Biochemist: What is the target, and where is its site?

Structural biologist: It is OBody AM3L15, from Pyrobaculum aerophilum. The site spans strands, loops and a short helical stretch, mixing hydrophobic and charged side chains. All structures and outcomes here come from computational prediction, not measurement.

Biochemist: The target sequence is: VSPKKTHWTAEITPNLHGSEVVVAGWVAHLGDYGRVKIVKVSDREGGAAVPVYLERGKTPDHLFKVFAELSREDVVVIKGIVEAGWPVALDTGVEIFPSEIWILNKAKPLPID

The starting antibody Fv, numbered sequentially along each chain, is: VH: EVQLVESGGGLVQPGGSLRLSCAASGFTSLRYAIHWVRQAPGKGLEWVGWILIFMGKTDYADSVKGRFTISADTSKNTAYLQMNSLRAEDTAVYYCARKEGSRFYWGQGTLVTVSS VL: DIQMTQSPSSLSASVGDRVTITCRASQDINIFLAWYQQKPGKAPKLLIYSATSLESGVPSRFSGSGSGTDFTLTISSLQPEDFATYYCQQYYSGRLTFGQGTKVEIK

Predicted structure:
């Protein structure tokens, strides 16, 4: 059973550094750089997505299998620790270091243009 | 344990080129940038640029954009600063610096002198 | 870019004095501010990170305070080895910026 959401993505700010949070939304972006993987989660149109970083040797290994199953627009719940203070240069100044990633719905491509 | 070592500084004529190296060791995370920061004689600290080694993304200060290029060799855990079209105002001690956790670590610096 | 303004640019003080240096950011940087000490010919030495956290091995006479836009470095009782230049640095943004420095000189 997936954990209950604790914060909207807009509420993930540097003031939460070191706090455990649960966000829910869709996958706005996926980046695969080998030992580092990135998932950006959004819960509002036009709002900034919250970046979630997976790193080999620091992130639980089973989450990399979950990452491999993700597609853009999938609905997810992610639990993790907020890290702030520019650990990686994305626009928000924060990132989530995950302990759990749940796929609630798989997105499908639009059937026509 | 954590160590950054710069090398490659020296004397160069205006309009010339020089490549600096920053060898990193003892770091455990891959997702932090390596920064180049310089200090002209008797002046303050000026950020030059950074590279995120794991993805190759870079950013530069306006004062050096188009003239300097930062690159990395992940197998050697080394970042490079290629400096082209050097000017007298580029004379400085060049440091590399990297965040690990909440801290920034600095190398010893390498002197670049741009003079006729 | 986030501008960092230090005050004063220099000061003269005696051993035993309490010294206060301030740093103002052009926007809210939360707690992501570091203080450095630099002596001639040496790389900057980290004193304070996360605005208030003392780096390992740094004497307890150094302390940092503040958050948001206004930050202070305090040396409670100045020692002979503390005559140096001090810099603040924001790391809220990857485009790092530094205060112009504060030179602490012997009176």
């Amino acid at each position: 059973v997936s954990p209950k959401k604790t914060h909207w993505t807009a509420e993930i700010t540097p003031n939460l550094h070191g706090s455990e949070v649960v966000v829910a939304g869709w996958v706005a972006h996926l980046g695969d750089y080998g030992r580092v993987k990135i998932v950006k989660v959004s819960d509002r149109e036009g709002g900034a997505a919250v970046p979630v970083y997976l790193e080999r040797g620091k992130t639980p290994d089973h989450l990399f299998k979950v990452f491999a199953e993700l597609s853009r627009e999938d609905v997810v719940v992610i639990k993790g620790i907020v890290e702030a203070g520019w650990p990686v240069a994305l626009d928000t100044g924060v990132e989530i270091f995950p302990s759990e990633i749940w796929i609630l719905n798989k997105a499908k491509p639009l059937p026509i243009d | 344990e954590v160590q950054l070592v710069e090398s490659g500084g020296g004397l160069v004529q205006p309009g010339g080129s020089l490549r600096l190296s920053c060898a990193a060791s003892g770091f455990t995370s891959l997702r932090y940038a390596i920064h180049w920061v310089r200090q002209a004689p008797g002046k303050g600290l000026e950020w030059v640029g950074w590279i995120l080694i794991f993805m190759g993304k870079t950013d530069y200060a306006d004062s050096v954009k188009g003239r300097f290029t930062i690159s990395a060799d992940t197998s050697k855990n080394t970042a490079y600063l290629q400096m082209n079209s050097l000017r007298a105002e580029d004379t400085a001690v060049y440091y590399c610096a990297r965040k690990e956790g909440s801290r920034f670590y600095w190398g010893q610096g390498t002197l670049v002198t741009v003079s006729s | 870019d986030i501008q960092m303004t230090q005050s004063p640019s220099s000061l003269s003080a005696s051993v035993g004095d309490r010294v206060t240096i301030t740093c103002r950011a052009s926007q809210d940087i939360n707690i992501f501010l570091a203080w450095y000490q630099q002596k001639p010919g040496k790389a900057p030495k980290l004193l304070i990170y996360s605005a208030t956290s003392l780096e390992s091995g740094v004497p307890s006479r150094f302390s940092g305070s503040g958050s948001g836009t206004d930050f202070t470095l305090t040396i409670s009782s100045l020692q002979p080895e503390d005559f140096a230049t001090y810099y603040c640095q924001q790391y809220y943004s990857g485009r790092l910026t530094f205060g112009q420095g504060t030179k602490v000189e012997i009176k």

How does predicted affinity change with heavy R31N + light G94E?

Structural biologist: It falls sharply. Heavy Arg31 forms salt bridges with target Glu55, Glu83 and Glu95, while light Gly94 grazes target Trp86. The variant cannot be placed reliably, so its contacts offer no explanation.

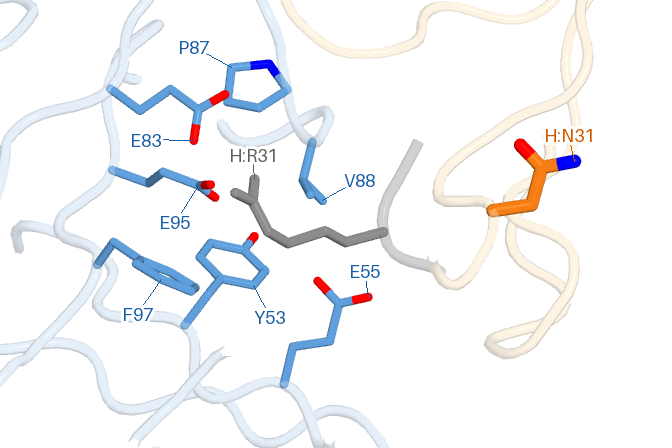
Heavy R31N, overlaid on the parent pose near target Glu55, Glu83 and Glu95, with the old side chain gray, the new orange and target residues blue. Dashes in these pictures mark polar contacts in a single prediction; the text goes by what most predictions agree on, which may be fewer bonds.

Biochemist: Does heavy W50Y + light F32L retain, exceed or fall short of the parent sequence's predicted binding?

Structural biologist: It exceeds it, becoming the parent sequence. Heavy position 50, in CDR-H2, moves from target Trp86 to Val88. Light Leu32, in CDR-L1, keeps target Ala84 and Gly85, exchanging His17 for Pro14 and Gly93. Smaller side chains may settle better here, though neither edit is isolated.

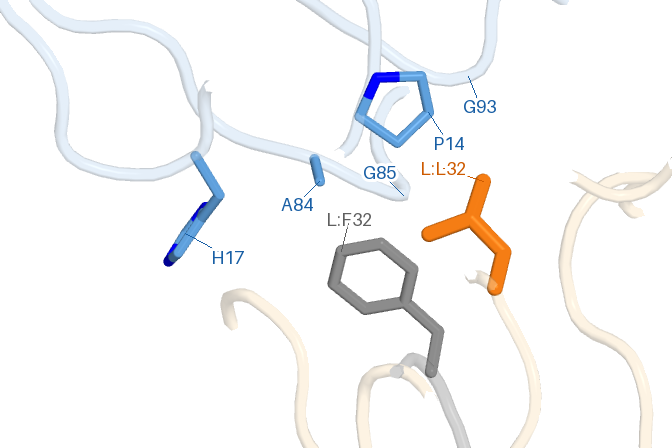
Light F32L beside target Pro14, His17, Ala84, Gly85 and Gly93.

Biochemist: Would heavy Y50M + light I31Y + light Y91W weaken or strengthen the modelled grip?

Structural biologist: Weaken it greatly. The three original residues rest on target Val88, Pro14 and Gly85 respectively, whereas their replacements only brush the surface. The larger light-chain rings may fit poorly.

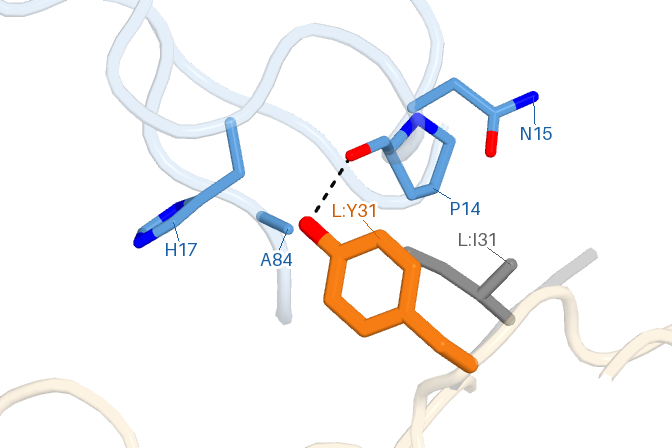
Light I31Y near target Pro14, Asn15 and His17.

Biochemist: Assume heavy R31I + light Y92L. Is binding predicted to drop?

Structural biologist: No, it is predicted to rise, and both edits carry forward. Heavy Ile31, in CDR-H1, gives up arginine's salt bridges but lies against target Val36, Tyr53, Glu55 and Phe97. This largely hydrophobic patch plausibly suits a branched, nonpolar side chain. Light position 92 makes only glancing contact either way.

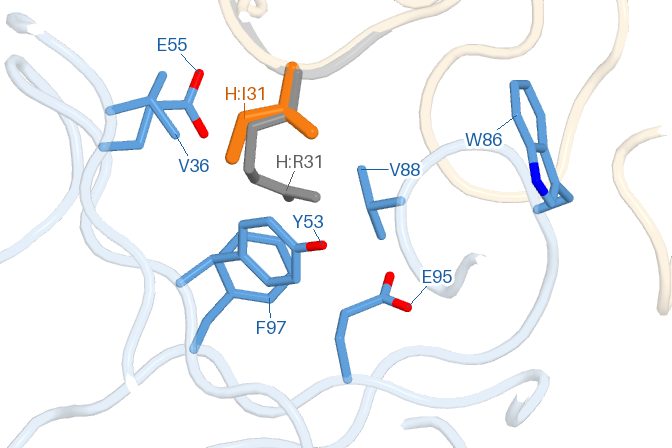
Heavy R31I among target Val36, Tyr53, Glu55 and Phe97.

Biochemist: Is predicted binding gained or reduced with heavy Y50K + heavy F54I?

Structural biologist: Much reduced. Heavy Lys50 adds a salt bridge to target Asp91, where tyrosine now has no stable contact. But heavy Phe54, in CDR-H2, covers target Tyr33, Val36, Ile38 and Tyr53, and isoleucine keeps only Tyr33. The lost packing may outweigh the charge pair.

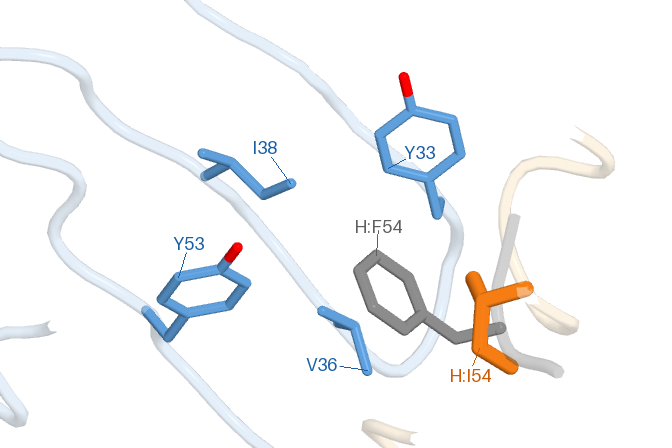
Heavy F54I facing target Tyr33, Val36, Ile38 and Tyr53.

Biochemist: Does heavy H35G + heavy F54Y compromise predicted recognition?

Structural biologist: Yes, severely. Heavy Tyr54 keeps target Tyr33 and Val36 but loses Ile38 and Tyr53, perhaps because its hydroxyl suits the patch poorly. Heavy His35 has no lasting target contact and glycine only skims Trp86, though removing that side chain might unsettle the antibody itself.

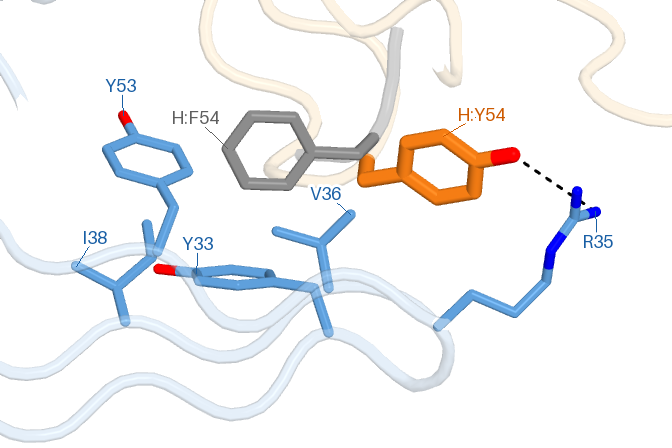
Heavy F54Y near target Tyr33, Val36, Ile38 and Tyr53.

Biochemist: What happens to predicted affinity with heavy F54W + light L32I?

Structural biologist: It falls. Heavy Trp54 exchanges target Ile38 for Val88. Light Ile32 keeps target Pro14 but trades Ala84 and Gly93 for Gly85. Both edits stay hydrophobic, so shape probably matters.

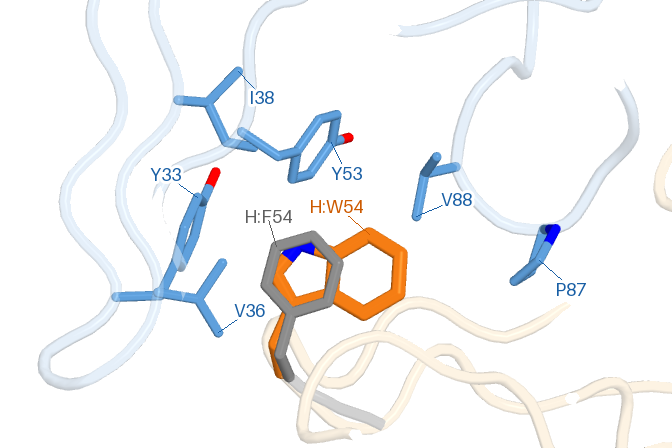
Heavy F54W beside target Tyr33, Val36, Ile38, Tyr53 and Val88.

Biochemist: How does heavy F54D + light Y91F compare with the parent sequence?

Structural biologist: Its predicted binding falls far short. Heavy Asp54 retains only target Val36, and a carboxylate is likely costly on that nonpolar surface. Light position 91, in CDR-L3, loses target Gly85 along with its hydroxyl.

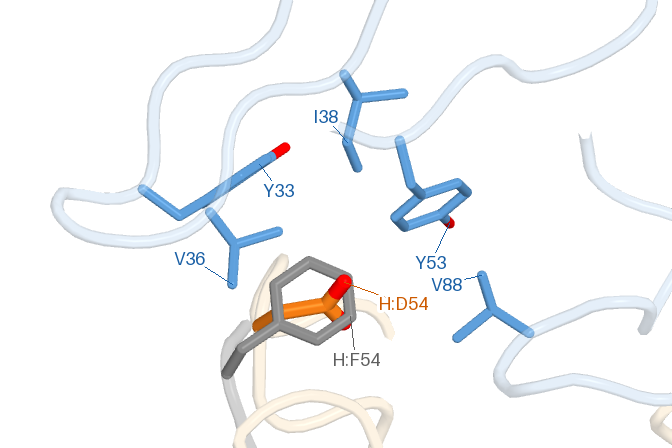
Heavy F54D opposite target Tyr33, Val36, Ile38 and Tyr53.

Biochemist: Does heavy S29R + heavy K99Q + light S53R loosen or tighten the modelled grip?

Structural biologist: It tightens it, giving a new parent sequence. Heavy Ser29 hydrogen-bonds to target Lys58; arginine instead forms salt bridges with Glu55 and Glu83, despite Lys58's nearby positive charge. Heavy position 99 goes from packing against target Gly85 to grazing Trp86, and light Arg53 newly brushes His17. Heavy Ser102 also gains a hydrogen bond to target Ala84's backbone. The salt bridges plausibly help, but the edits share the credit.

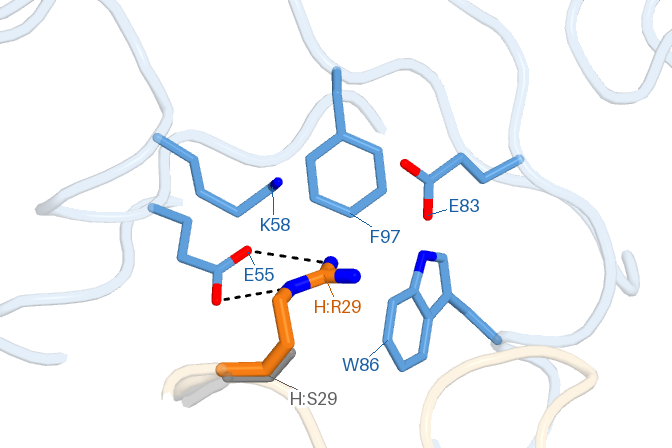
Heavy S29R near target Glu55, Lys58 and Glu83.

Biochemist: Suppose we introduce heavy F54I + heavy S102F + light Y91L. Is a drop predicted?

Structural biologist: Yes, binding is predicted to drop. Heavy Phe102, in CDR-H3, covers target His17, Ala84 and Gly85 but forfeits serine's hydrogen bond. Heavy Ile54 misses target Ile38 and Tyr53, and light Leu91 leaves Gly85. The new packing apparently cannot compensate.

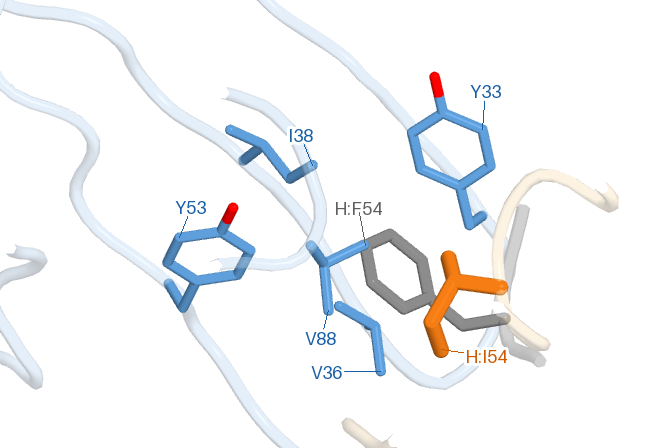
Heavy F54I alongside target Tyr33, Val36, Ile38 and Tyr53.

Biochemist: With heavy R29S + heavy Y50W + heavy M55I, is predicted binding gained or reduced?

Structural biologist: Reduced. Heavy Ser29 regains its hydrogen bond to target Lys58 but loses the salt bridges, the likeliest cause. Neither ring at heavy position 50 holds a steady contact, and heavy Ile55 meets target Tyr33 as methionine does.

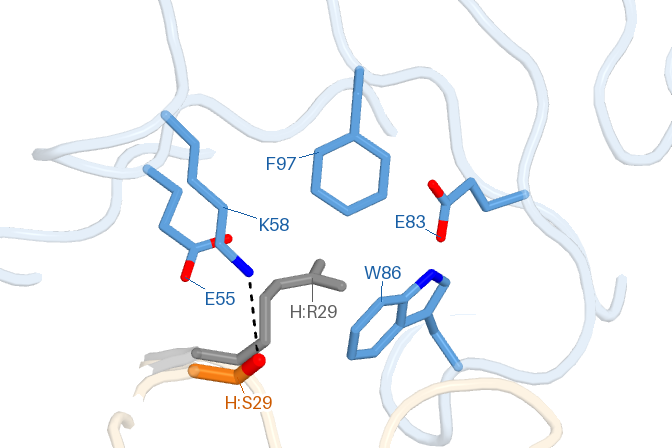
Heavy R29S near target Glu55, Lys58 and Glu83.

Biochemist: Is recognition compromised by heavy L52I + light R95P?

Structural biologist: No, predicted recognition is essentially unaffected, and the parent sequence stays. Either isomer at heavy position 52 rests on target Val88, and light position 95 has no consistent contact before or after.

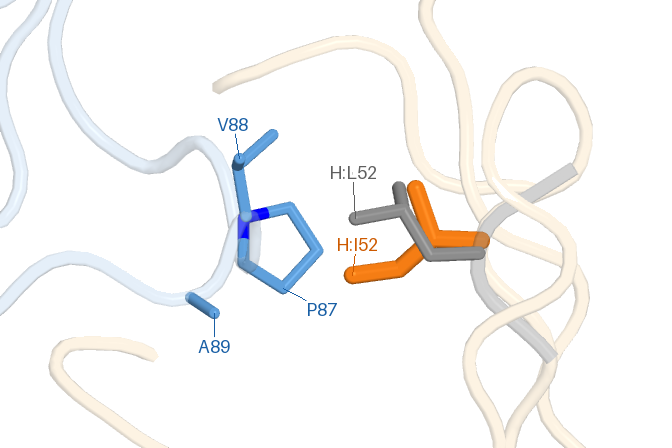
Heavy L52I beside target Pro87, Val88 and Ala89.

Biochemist: Describe the change in predicted affinity from heavy L30R + heavy S102N.

Structural biologist: It falls. Heavy Arg30 keeps leucine's backbone hydrogen bond to target Glu55 and adds one to Arg56's backbone, but loses Val36 and brings positive charge near Arg35, which may repel it. Heavy Asn102 bonds to target His17 and, backbone to backbone, Ala84. Extra hydrogen bonds need not improve a design.

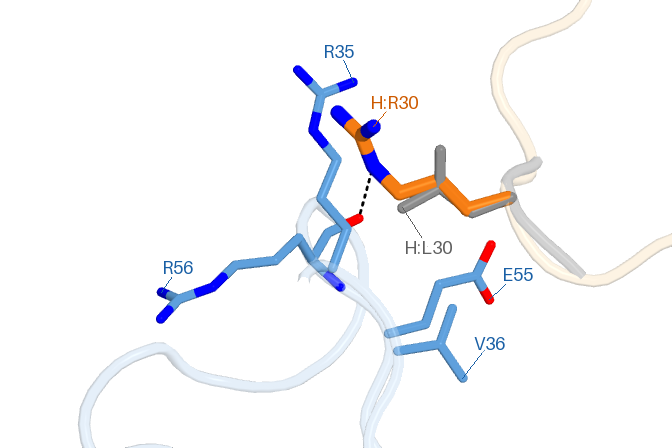
Heavy L30R among target Arg35, Val36, Glu55 and Arg56.

Biochemist: Does heavy L52I + heavy M55E match, exceed or trail the parent sequence?

Structural biologist: It roughly matches its predicted binding and is not carried forward. Heavy Ile52 shifts from target Val88 to Trp86 and Pro87. Heavy Glu55 still lies against target Tyr33, suggesting that this contact tolerates charge.

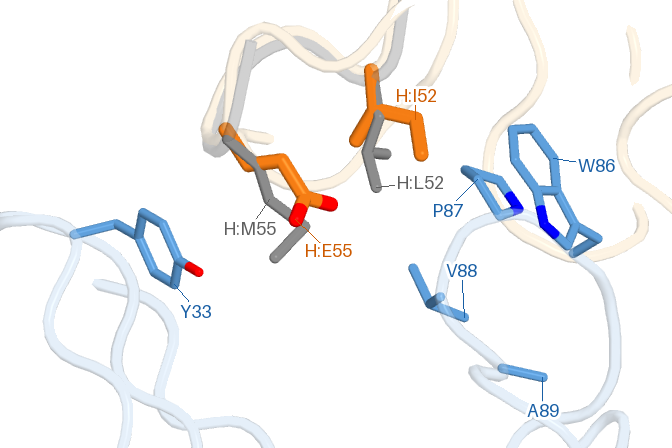
Heavy L52I + heavy M55E near target Tyr33, Trp86, Pro87 and Val88.

Biochemist: Would heavy R29D + light L32F weaken or strengthen the predicted hold?

Structural biologist: Weaken it substantially. Heavy Asp29 pairs with target Lys58 but loses arginine's salt bridges and sits near the like-charged Glu55, probably unfavorably. Light Phe32 adds target Gly85 to leucine's contacts, while light Tyr91 loses it.

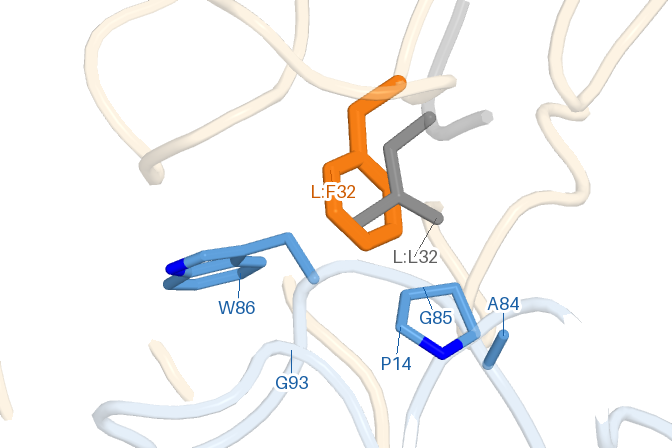
Light L32F beside target Pro14, Ala84, Gly85 and Gly93.

Biochemist: Assume heavy A33G + light L92R. Is binding expected to drop?

Structural biologist: Yes, a drop is predicted. Light Arg92 replaces leucine's faint contacts with a hydrogen bond to target Asp91's backbone, and heavy Gly33 grazes Trp86 where alanine has no steady contact. Those changes explain little, although heavy Arg29 also loses its bridge to target Glu83.

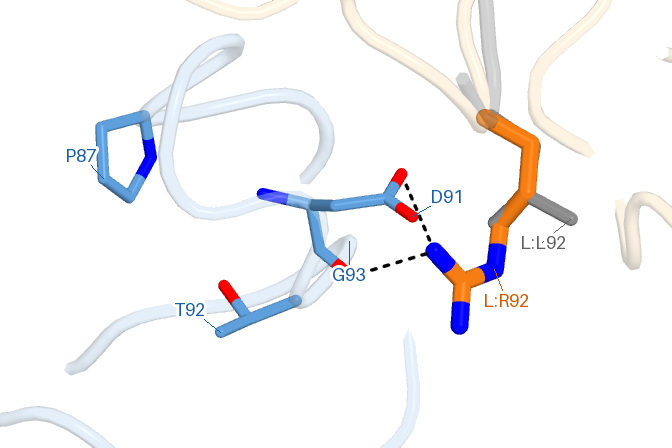
Light L92R near target Asp91, Thr92 and Gly93.

Biochemist: Which design is best overall?

Structural biologist: The one carrying heavy S29R + R31I + W50Y + K99Q and light F32L + S53R + Y92L. It is predicted to bind far better than the start, with a confidently modelled interface.

Its sequence is: VH: EVQLVESGGGLVQPGGSLRLSCAASGFTRLIYAIHWVRQAPGKGLEWVGYILIFMGKTDYADSVKGRFTISADTSKNTAYLQMNSLRAEDTAVYYCARQEGSRFYWGQGTLVTVSS VL: DIQMTQSPSSLSASVGDRVTITCRASQDINILLAWYQQKPGKAPKLLIYSATRLESGVPSRFSGSGSGTDFTLTISSLQPEDFATYYCQQYLSGRLTFGQGTKVEIK

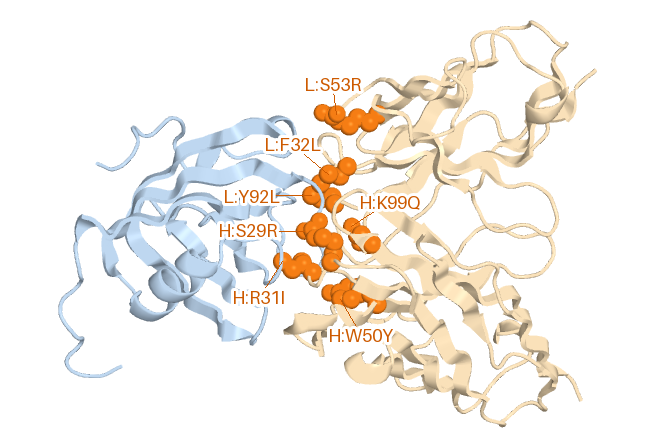
The final complex, with the target pale blue, the binder pale orange and side chains differing from the start as orange spheres.

Biochemist: What does this target want from a binder?

Structural biologist: Since edits come in groups, individual preferences are inferences. The predictions favor a hydrophobic center: heavy Phe54 across target Tyr33, Val36, Ile38 and Tyr53, with heavy Leu30 and Ile31 also meeting Val36. Beside it, they favor heavy Arg29 reaching target Glu55 and Glu83, and small, polar heavy Ser102 at Ala84's backbone. On the light chain, Ile31 and Leu32 suit target Pro14, and Tyr91 suits Gly85. Heavy position 52 accepts leucine or isoleucine, and heavy 55 appears tolerant.

The predictions argue against replacing heavy Phe54 or light Tyr91, putting an acid at heavy 29, or placing positive charge at heavy 30 beside target Arg35. A new salt bridge or hydrogen bond is a poor trade when it comes with lost hydrophobic packing.